Side-chain swaps in a nanobody designed against a Bdellovibrio KH domain-containing protein

Target sequence: MSTKFPVVIKRVLKADSDSLPTEPLTPVRDPQTQDLARKQILEIINFALKKLVSQPEKTEAEIQIGERTTLFVINTIQTDFGRILGSGGKTIGSLRTLVTAMAANQGIRAVVQIANEESYFLNKNHGK

Starting nanobody (VHH) sequence: QVQLVESGGGLVQAGGSLKVSCAASGRLSSTYRVAWFRQAPGKEREFVSGIWASGGTDYADSVKGRFTISRDNTKNTVSLQMDSLKPEDTAVYYCAAKNLYYAGLFKESAFQYWGQGTQVTVSS

Modelled complex:
């Protein structure tokens, strides 16, 4: 991705706010606003997941905040991995694209992962 | 903040039943995951049973079919019905809770709120 989220400083003039011909875009970066955004994105993910899986009662994403990246970790049962992945990974790919865009609008770098995805592929490759 | 208080522990004969309950003093919304852990003398604390925020239940292999976890959101309680008890079930039982804003599923280290524990003793 070549587009970086612009960091724009809004300058507020006390006496005359009309003196600025062009205001730079100011990303929302305060920690409380970003934390709210993470919670809202998590709710969207969880709502979508529950429409994709056979056992929504055992399907939930969780947040892991790193220094530069917010990780949304999907927990589900092994038999639902395929429903979340979709044919050729297209379903999870679409979810990742949406989450990345929503997070970037709030100055958040986001990644979506399925917990234990490596074990799923190993088991599938060995049969059953 | 959520404060958790366990109750219902005690002494019971092998083959018997006991119910332990966990009452929360704060709000335990549907976004919280709740679990029971236990610690026998000289052993590390281990997962027993958990309930997903979305309502599903999980059990350690050693208790499957004998223990039943349930949640009553109206009373803000989580209970563990323990049937067919064995001496090896003797332990301090802890209730724990976490929200989904911290990853870890049912890993002990992921739980933010803990009760003080209730002793369950199963005599042979």

The site on this KH domain-containing protein centred on a strand running from E60 to I65, flanked by loop residues E57 to T59, helix residue L42 and N75 of another strand. At the start, the binder's CDR2 lay against the loop and CDR3 followed the strand, while binder R33 in CDR1 formed salt bridges with target E60 and E62.

All structures and outcomes here were computed, and none came from an assay. Numbering runs sequentially along each chain and follows no antibody scheme. Every swap was made in the binder, and each variant was compared with its parent, the best design up to that point.

The first variant combined S54→G in CDR2 with Y102→N in CDR3. S54 had hydrogen-bonded to target E60 and the backbone of P56 and E57, whereas Y102 only grazed the strand. Predicted affinity improved, and this became the parent. G54 kept little contact, but N102 gained a backbone hydrogen bond with target I63. Closer strand pairing may have outweighed the lost bonds, although neither swap was tested alone.

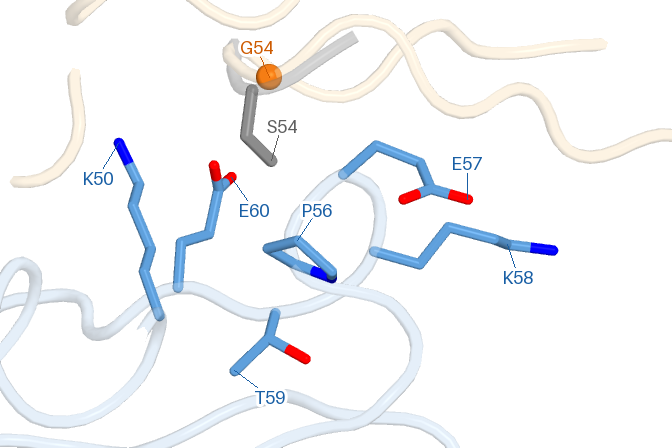
S54→G near target P56, E57 and E60, with the old side chain gray, the new residue orange and target residues blue. Each close-up shows one of several predicted models, with close polar atoms joined by dashes; the text follows the consensus of the predictions, so the two can differ.

L100→V shortened a CDR3 side chain that rested on target L42 and E62. With valine, modelled binding strengthened, and the swap was carried forward. V100 retained the contact with target L42 and the backbone bond to I63. Elsewhere, binder W52 reached target T76, while R33 lost its bridge to target E62 and N102 its backbone bond. These contacts did not clearly explain the gain.

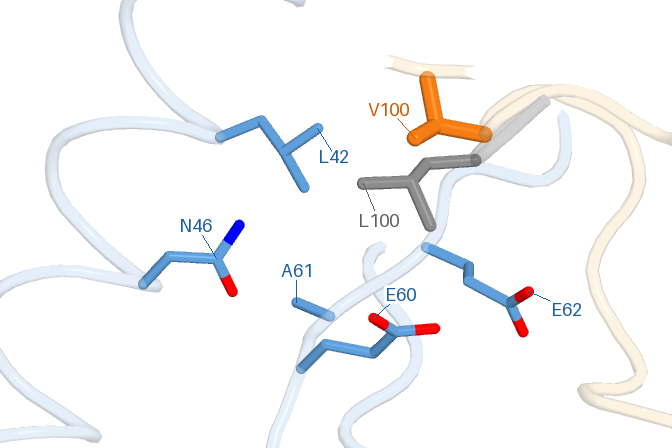
L100→V near target L42, E60 and E62.

K98→R, Y101→Q, N102→D and L105→D were made together in CDR3. K98 had bridged to target E62, Y101 had contacted target D35, K39, I63 and I65, and L105 had leaned on target N75. The variant was predicted to be far worse than the parent. No reliable pose emerged, possibly because two added carboxylates were repelled by the acidic strand.

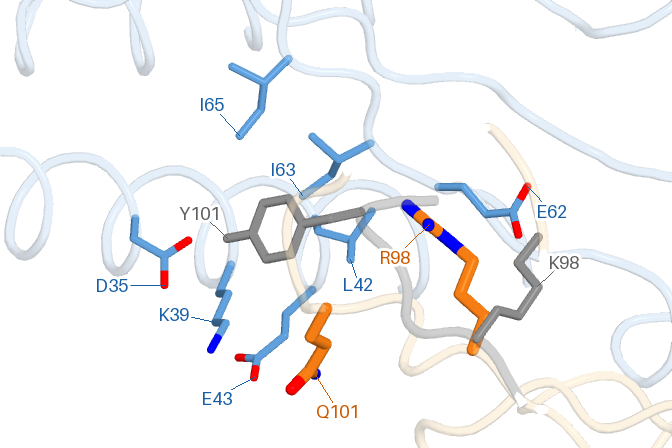
Y101→Q and K98→R overlaid on the parent's pose, near target D35, K39 and E62.

A103→P altered a CDR3 residue that only brushed target E62, I63, Q64 and V73. Predicted affinity fell sharply, and the binder could not be placed with confidence. Proline restricts the backbone and removes an amide hydrogen, which this version of the loop may not have tolerated.

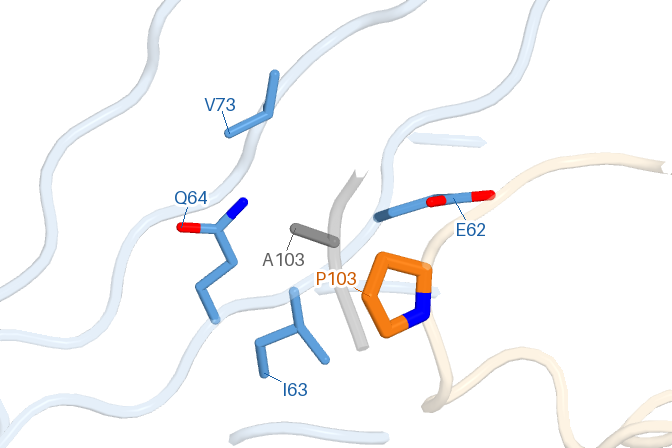
A103→P near target E62, I63, Q64 and V73.

The next variant carried A53→Y, T57→I, V100→L and L105→P, at positions whose backbones had bonded to target E60, K58, I63 and E62, respectively. With these swaps, computed binding weakened greatly and the pose was uncertain. Crowding by tyrosine or backbone strain from proline could have contributed.

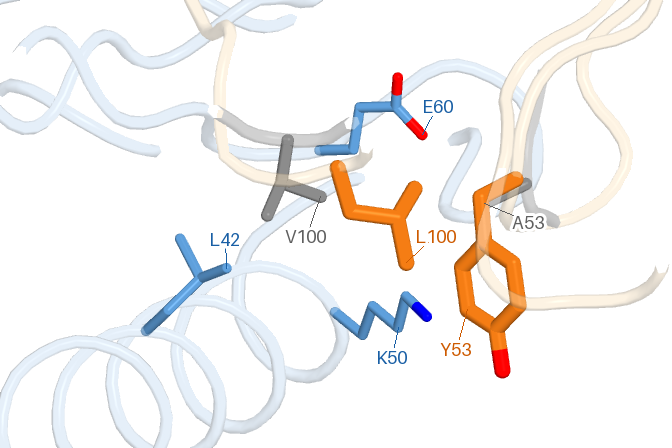
V100→L and A53→Y overlaid on the parent's pose, near target L42, K50 and E60.

V100→L was then paired with E108→P. V100 had touched target L42, while E108, further along CDR3, had no stable target contact. The prediction was worse than for the parent. Leucine settled against target E62, P108 made no lasting contact, and binder Y101 lost its hold on target I65 and the D35 backbone. This agreed with the earlier preference for valine, though proline may have contributed.

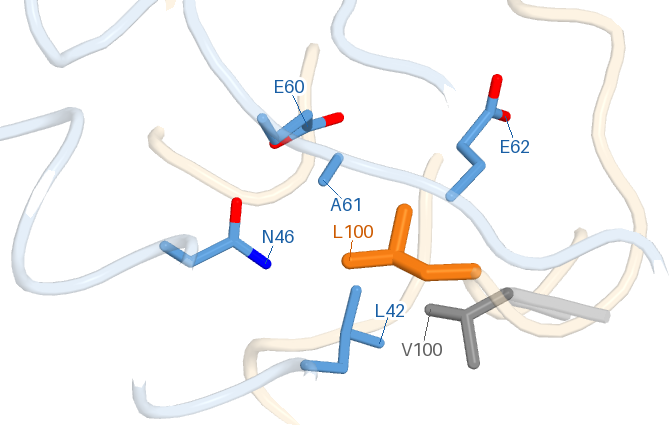
V100→L near target L42, E60 and E62.

W52→T, G56→M, D58→S and L105→V mainly altered CDR2. W52 had covered target K58, T59, E60, N75 and T76, G56 had bonded to the backbone of target E57, and D58 had paired with target K58. Expected affinity was greatly reduced, with no dependable pose. Removing both a broad ring and a salt bridge probably left little to hold the target loop.

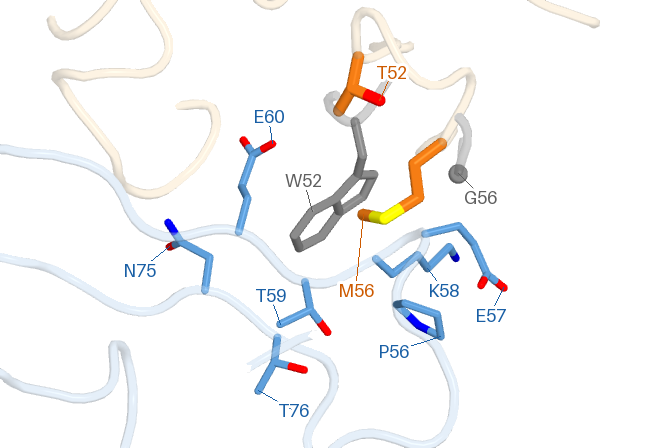
W52→T and G56→M overlaid on the parent's pose, near target E57, K58 and N75.

R33→H, G54→N, T57→Q and K98→Y came next. R33 and K98 had formed salt bridges with target E60 and E62, respectively, while G54 and T57 bordered the target loop. Modelled binding became much weaker, and no convincing complex formed. The loss of two positive charges facing glutamates was a plausible cause.

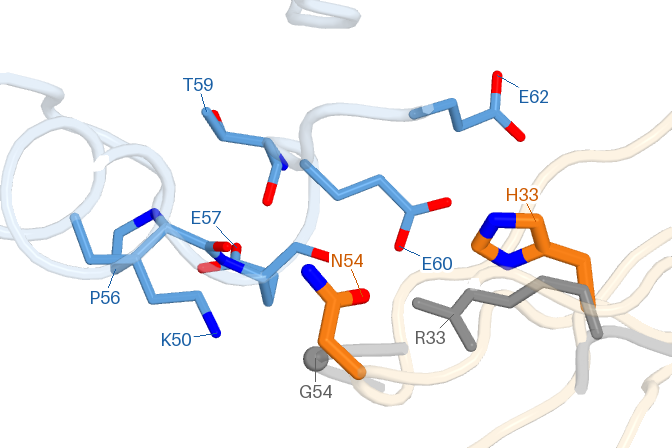
G54→N and R33→H overlaid on the parent's pose, near target E57, E60 and E62.

Another variant combined W52→Y, G55→R, V100→A and Y101→G. G55 had scarcely met the target, but W52 lay across its loop, V100 against its L42 and Y101 against its K39 and I63. The variant was computed to be far worse than the parent, and its placement was unresolved. Shrinking three packing side chains probably removed too much contact surface.

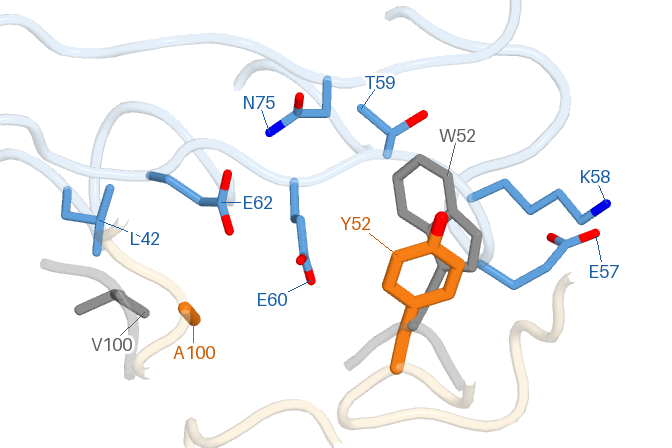
W52→Y and V100→A overlaid on the parent's pose, near target L42, K58 and E60.

Y101→W and L105→K replaced a tyrosine hydrogen-bonded to target D35 and a leucine resting on target N75. Predicted affinity was reduced. W101 kept the packing and added target R38 but made no hydrogen bonds to D35, while K105 preserved the leucine's contacts. The missing hydroxyl may have mattered, as may the cost of partly burying a lysine.

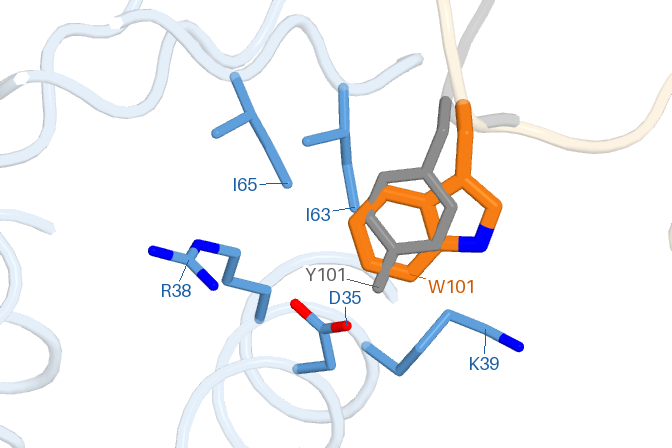
Y101→W near target D35, R38, K39, I63 and I65.

A53→D, G55→L, Y101→N and L105→P spanned CDR2 and CDR3. The backbones of A53 and L105 had bonded to target E60 and E62, and Y101 had packed broadly around target I63. With these swaps, expected binding dropped steeply and no pose was trustworthy. An aspartate beside target E60, the lost ring and the proline were all possible causes.

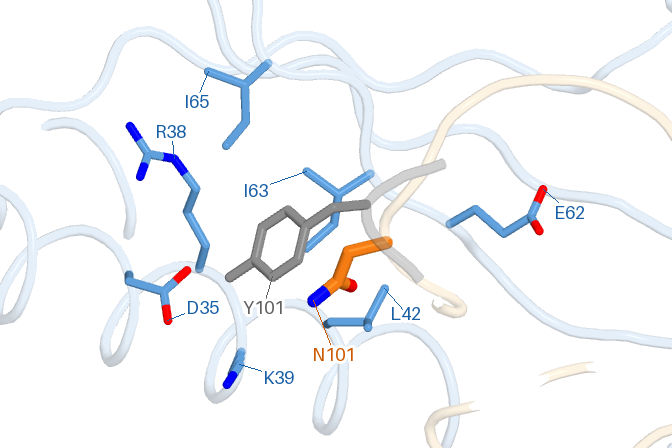
Y101→N overlaid on the parent's pose, near target D35, K39 and I63.

W52→F alone changed the ring spanning target K58 to E60, N75 and T76. Against the parent, the prediction was far worse, and the binder found no reliable position. Aromatic character was apparently insufficient, suggesting that this patch needed the larger indole.

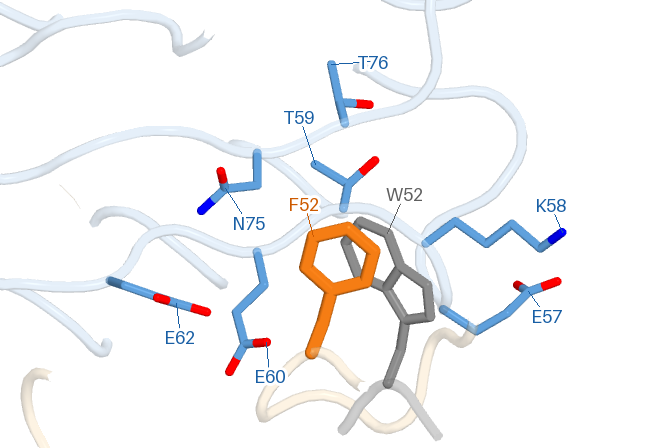
W52→F near target K58, T59, E60, N75 and T76.

A53→R, V100→L, A103→P and E108→P were then combined. A53 had bonded to target E60 through its backbone, V100 had touched target L42, A103 had skimmed the strand, and E108 had no steady partner. Predicted affinity improved, and this variant became the parent. R53 formed a salt bridge with target E60, L100 contacted target L42, E60 and E62, and P103 nestled against target E62, I63, Q64 and V73. Binder R33 and N102 regained their bonds to target E62 and I63, while P108 remained without a stable contact.

Three of these swaps had appeared in poorer variants, so their effects evidently depended on context. The new salt bridge may have steadied an arrangement in which leucine and proline fitted, but A53→R was never tested alone.

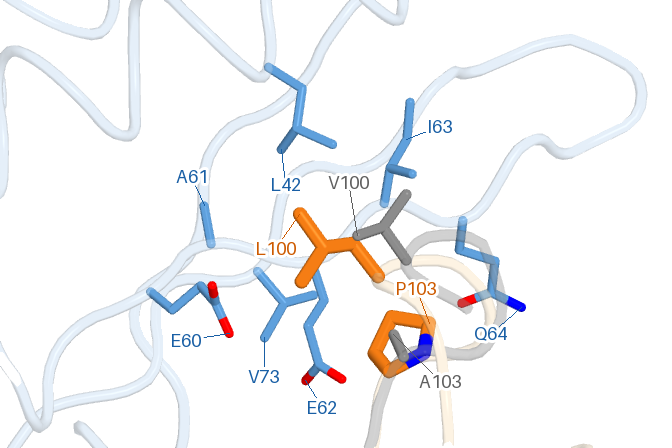
V100→L and A103→P near target L42, E62, Q64 and V73.

The new parent received G56→Y, L100→I, P103→Y and L105→T. G56 had paired with the backbone of target E57, L100 and P103 had lined the central strand, and L105 had met target N75. Computed binding weakened severely, leaving no credible pose. Tyrosines in place of compact glycine and proline may have distorted both loops.

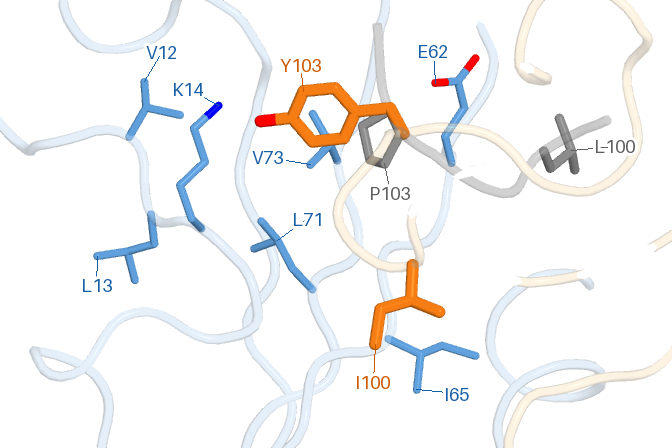
P103→Y and L100→I near target E62, I65, L71 and V73.

K98→R, this time alone, changed a salt-bridge partner of target E62. The variant was predicted to be far worse than the parent. Arginine kept the bridge, but the binder shifted on the target. Its longer, broader side chain probably could not pair with the glutamate in the original arrangement.

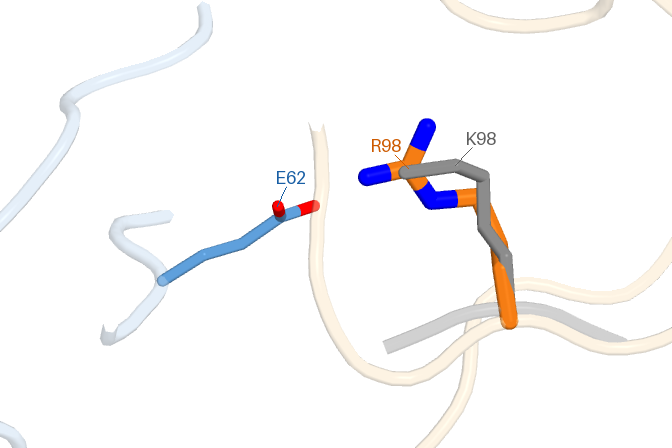
K98→R near target E62, with the parent overlaid on the variant's pose.

W52→R, L100→P, P103→R and L105→Q replaced four residues that together covered target L42, N75 and much of K58 to Q64. Modelled affinity was sharply reduced, and the complex was poorly defined. Lost nonpolar packing was a likely reason, and proline at position 100 may also have disturbed backbone pairing with target I63.

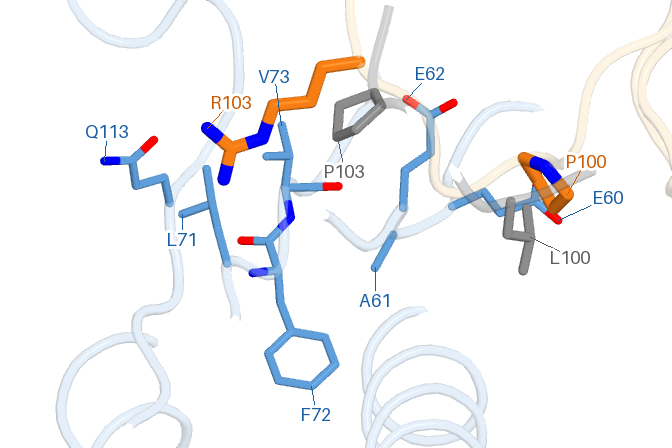
P103→R and L100→P overlaid on the parent's pose, near target E60, E62 and V73.

P103→N exchanged the ring lying on target E62, I63, Q64 and V73 for a polar amide. With asparagine, predicted binding weakened greatly. N103 still touched target E62 and V73 but lost I63 and Q64. In this parent, proline seemed to supply a close fit and perhaps useful rigidity.

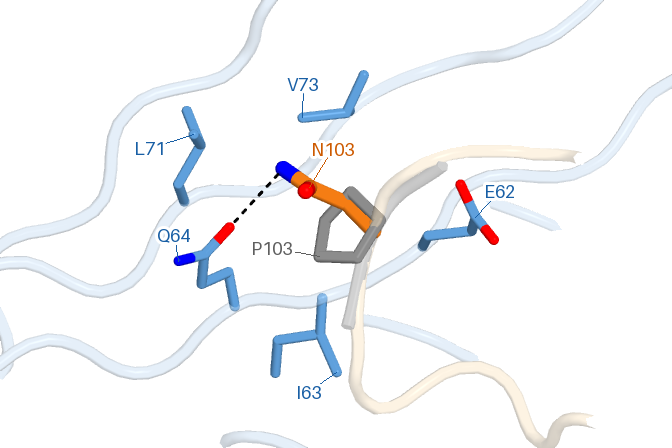
P103→N near target E62, I63, Q64 and V73.

R53→K changed the CDR2 residue that lay against target E60 and formed a salt bridge with it. The computed outcome was worse than for the parent. Lysine hardly contacted the glutamate, suggesting that arginine's reach and guanidinium group mattered beyond charge alone.

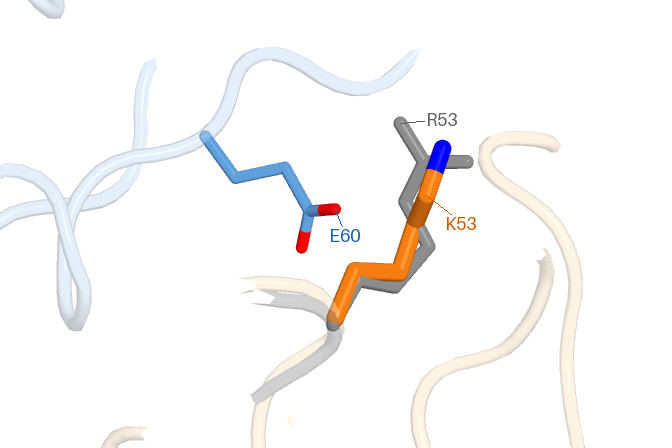
R53→K near target E60.

The best design overall carried A53→R, S54→G, Y102→N, A103→P and E108→P, with position 100 restored to leucine. It was predicted to bind far better than the starting nanobody, and its interface was modelled with confidence.

Final sequence: QVQLVESGGGLVQAGGSLKVSCAASGRLSSTYRVAWFRQAPGKEREFVSGIWRGGGTDYADSVKGRFTISRDNTKNTVSLQMDSLKPEDTAVYYCAAKNLYNPGLFKPSAFQYWGQGTQVTVSS

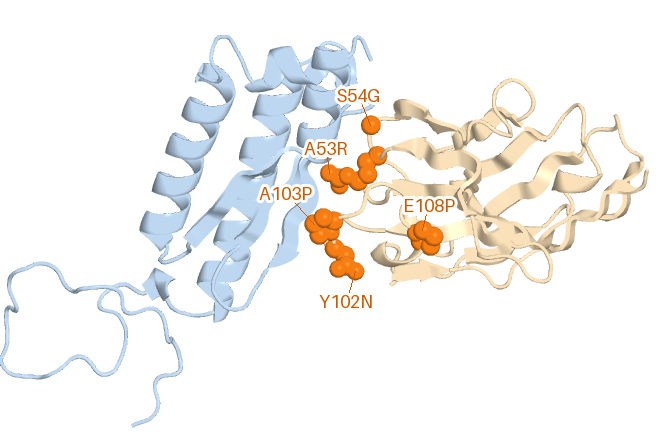
The final complex, with the target pale blue, the binder pale orange and side chains that differ from the start as orange spheres.

The predictions favored a binder that met the target's two strand glutamates with precisely placed positive charges: R33 against both, R53 against E60 and K98 against E62. They also favored tryptophan at binder position 52, lying over target K58 to E60 and N75. In the best model, binder D58 paired with target K58, and backbone bonds from binder G56, T57, L100, N102 and G104 secured the loop and strand. Binder L100, Y101, P103 and L105 supplied largely nonpolar packing, although L100 and P103 were favored over valine and alanine only together and alongside R53 and P108.

The predictions argued against a smaller ring at binder position 52, asparagine at 103, and exchanging arginine and lysine at 53 or 98. Acidic residues near the target glutamates and replacements for binder Y101 or L105 also appeared unfavorable, though that evidence came only from combined swaps.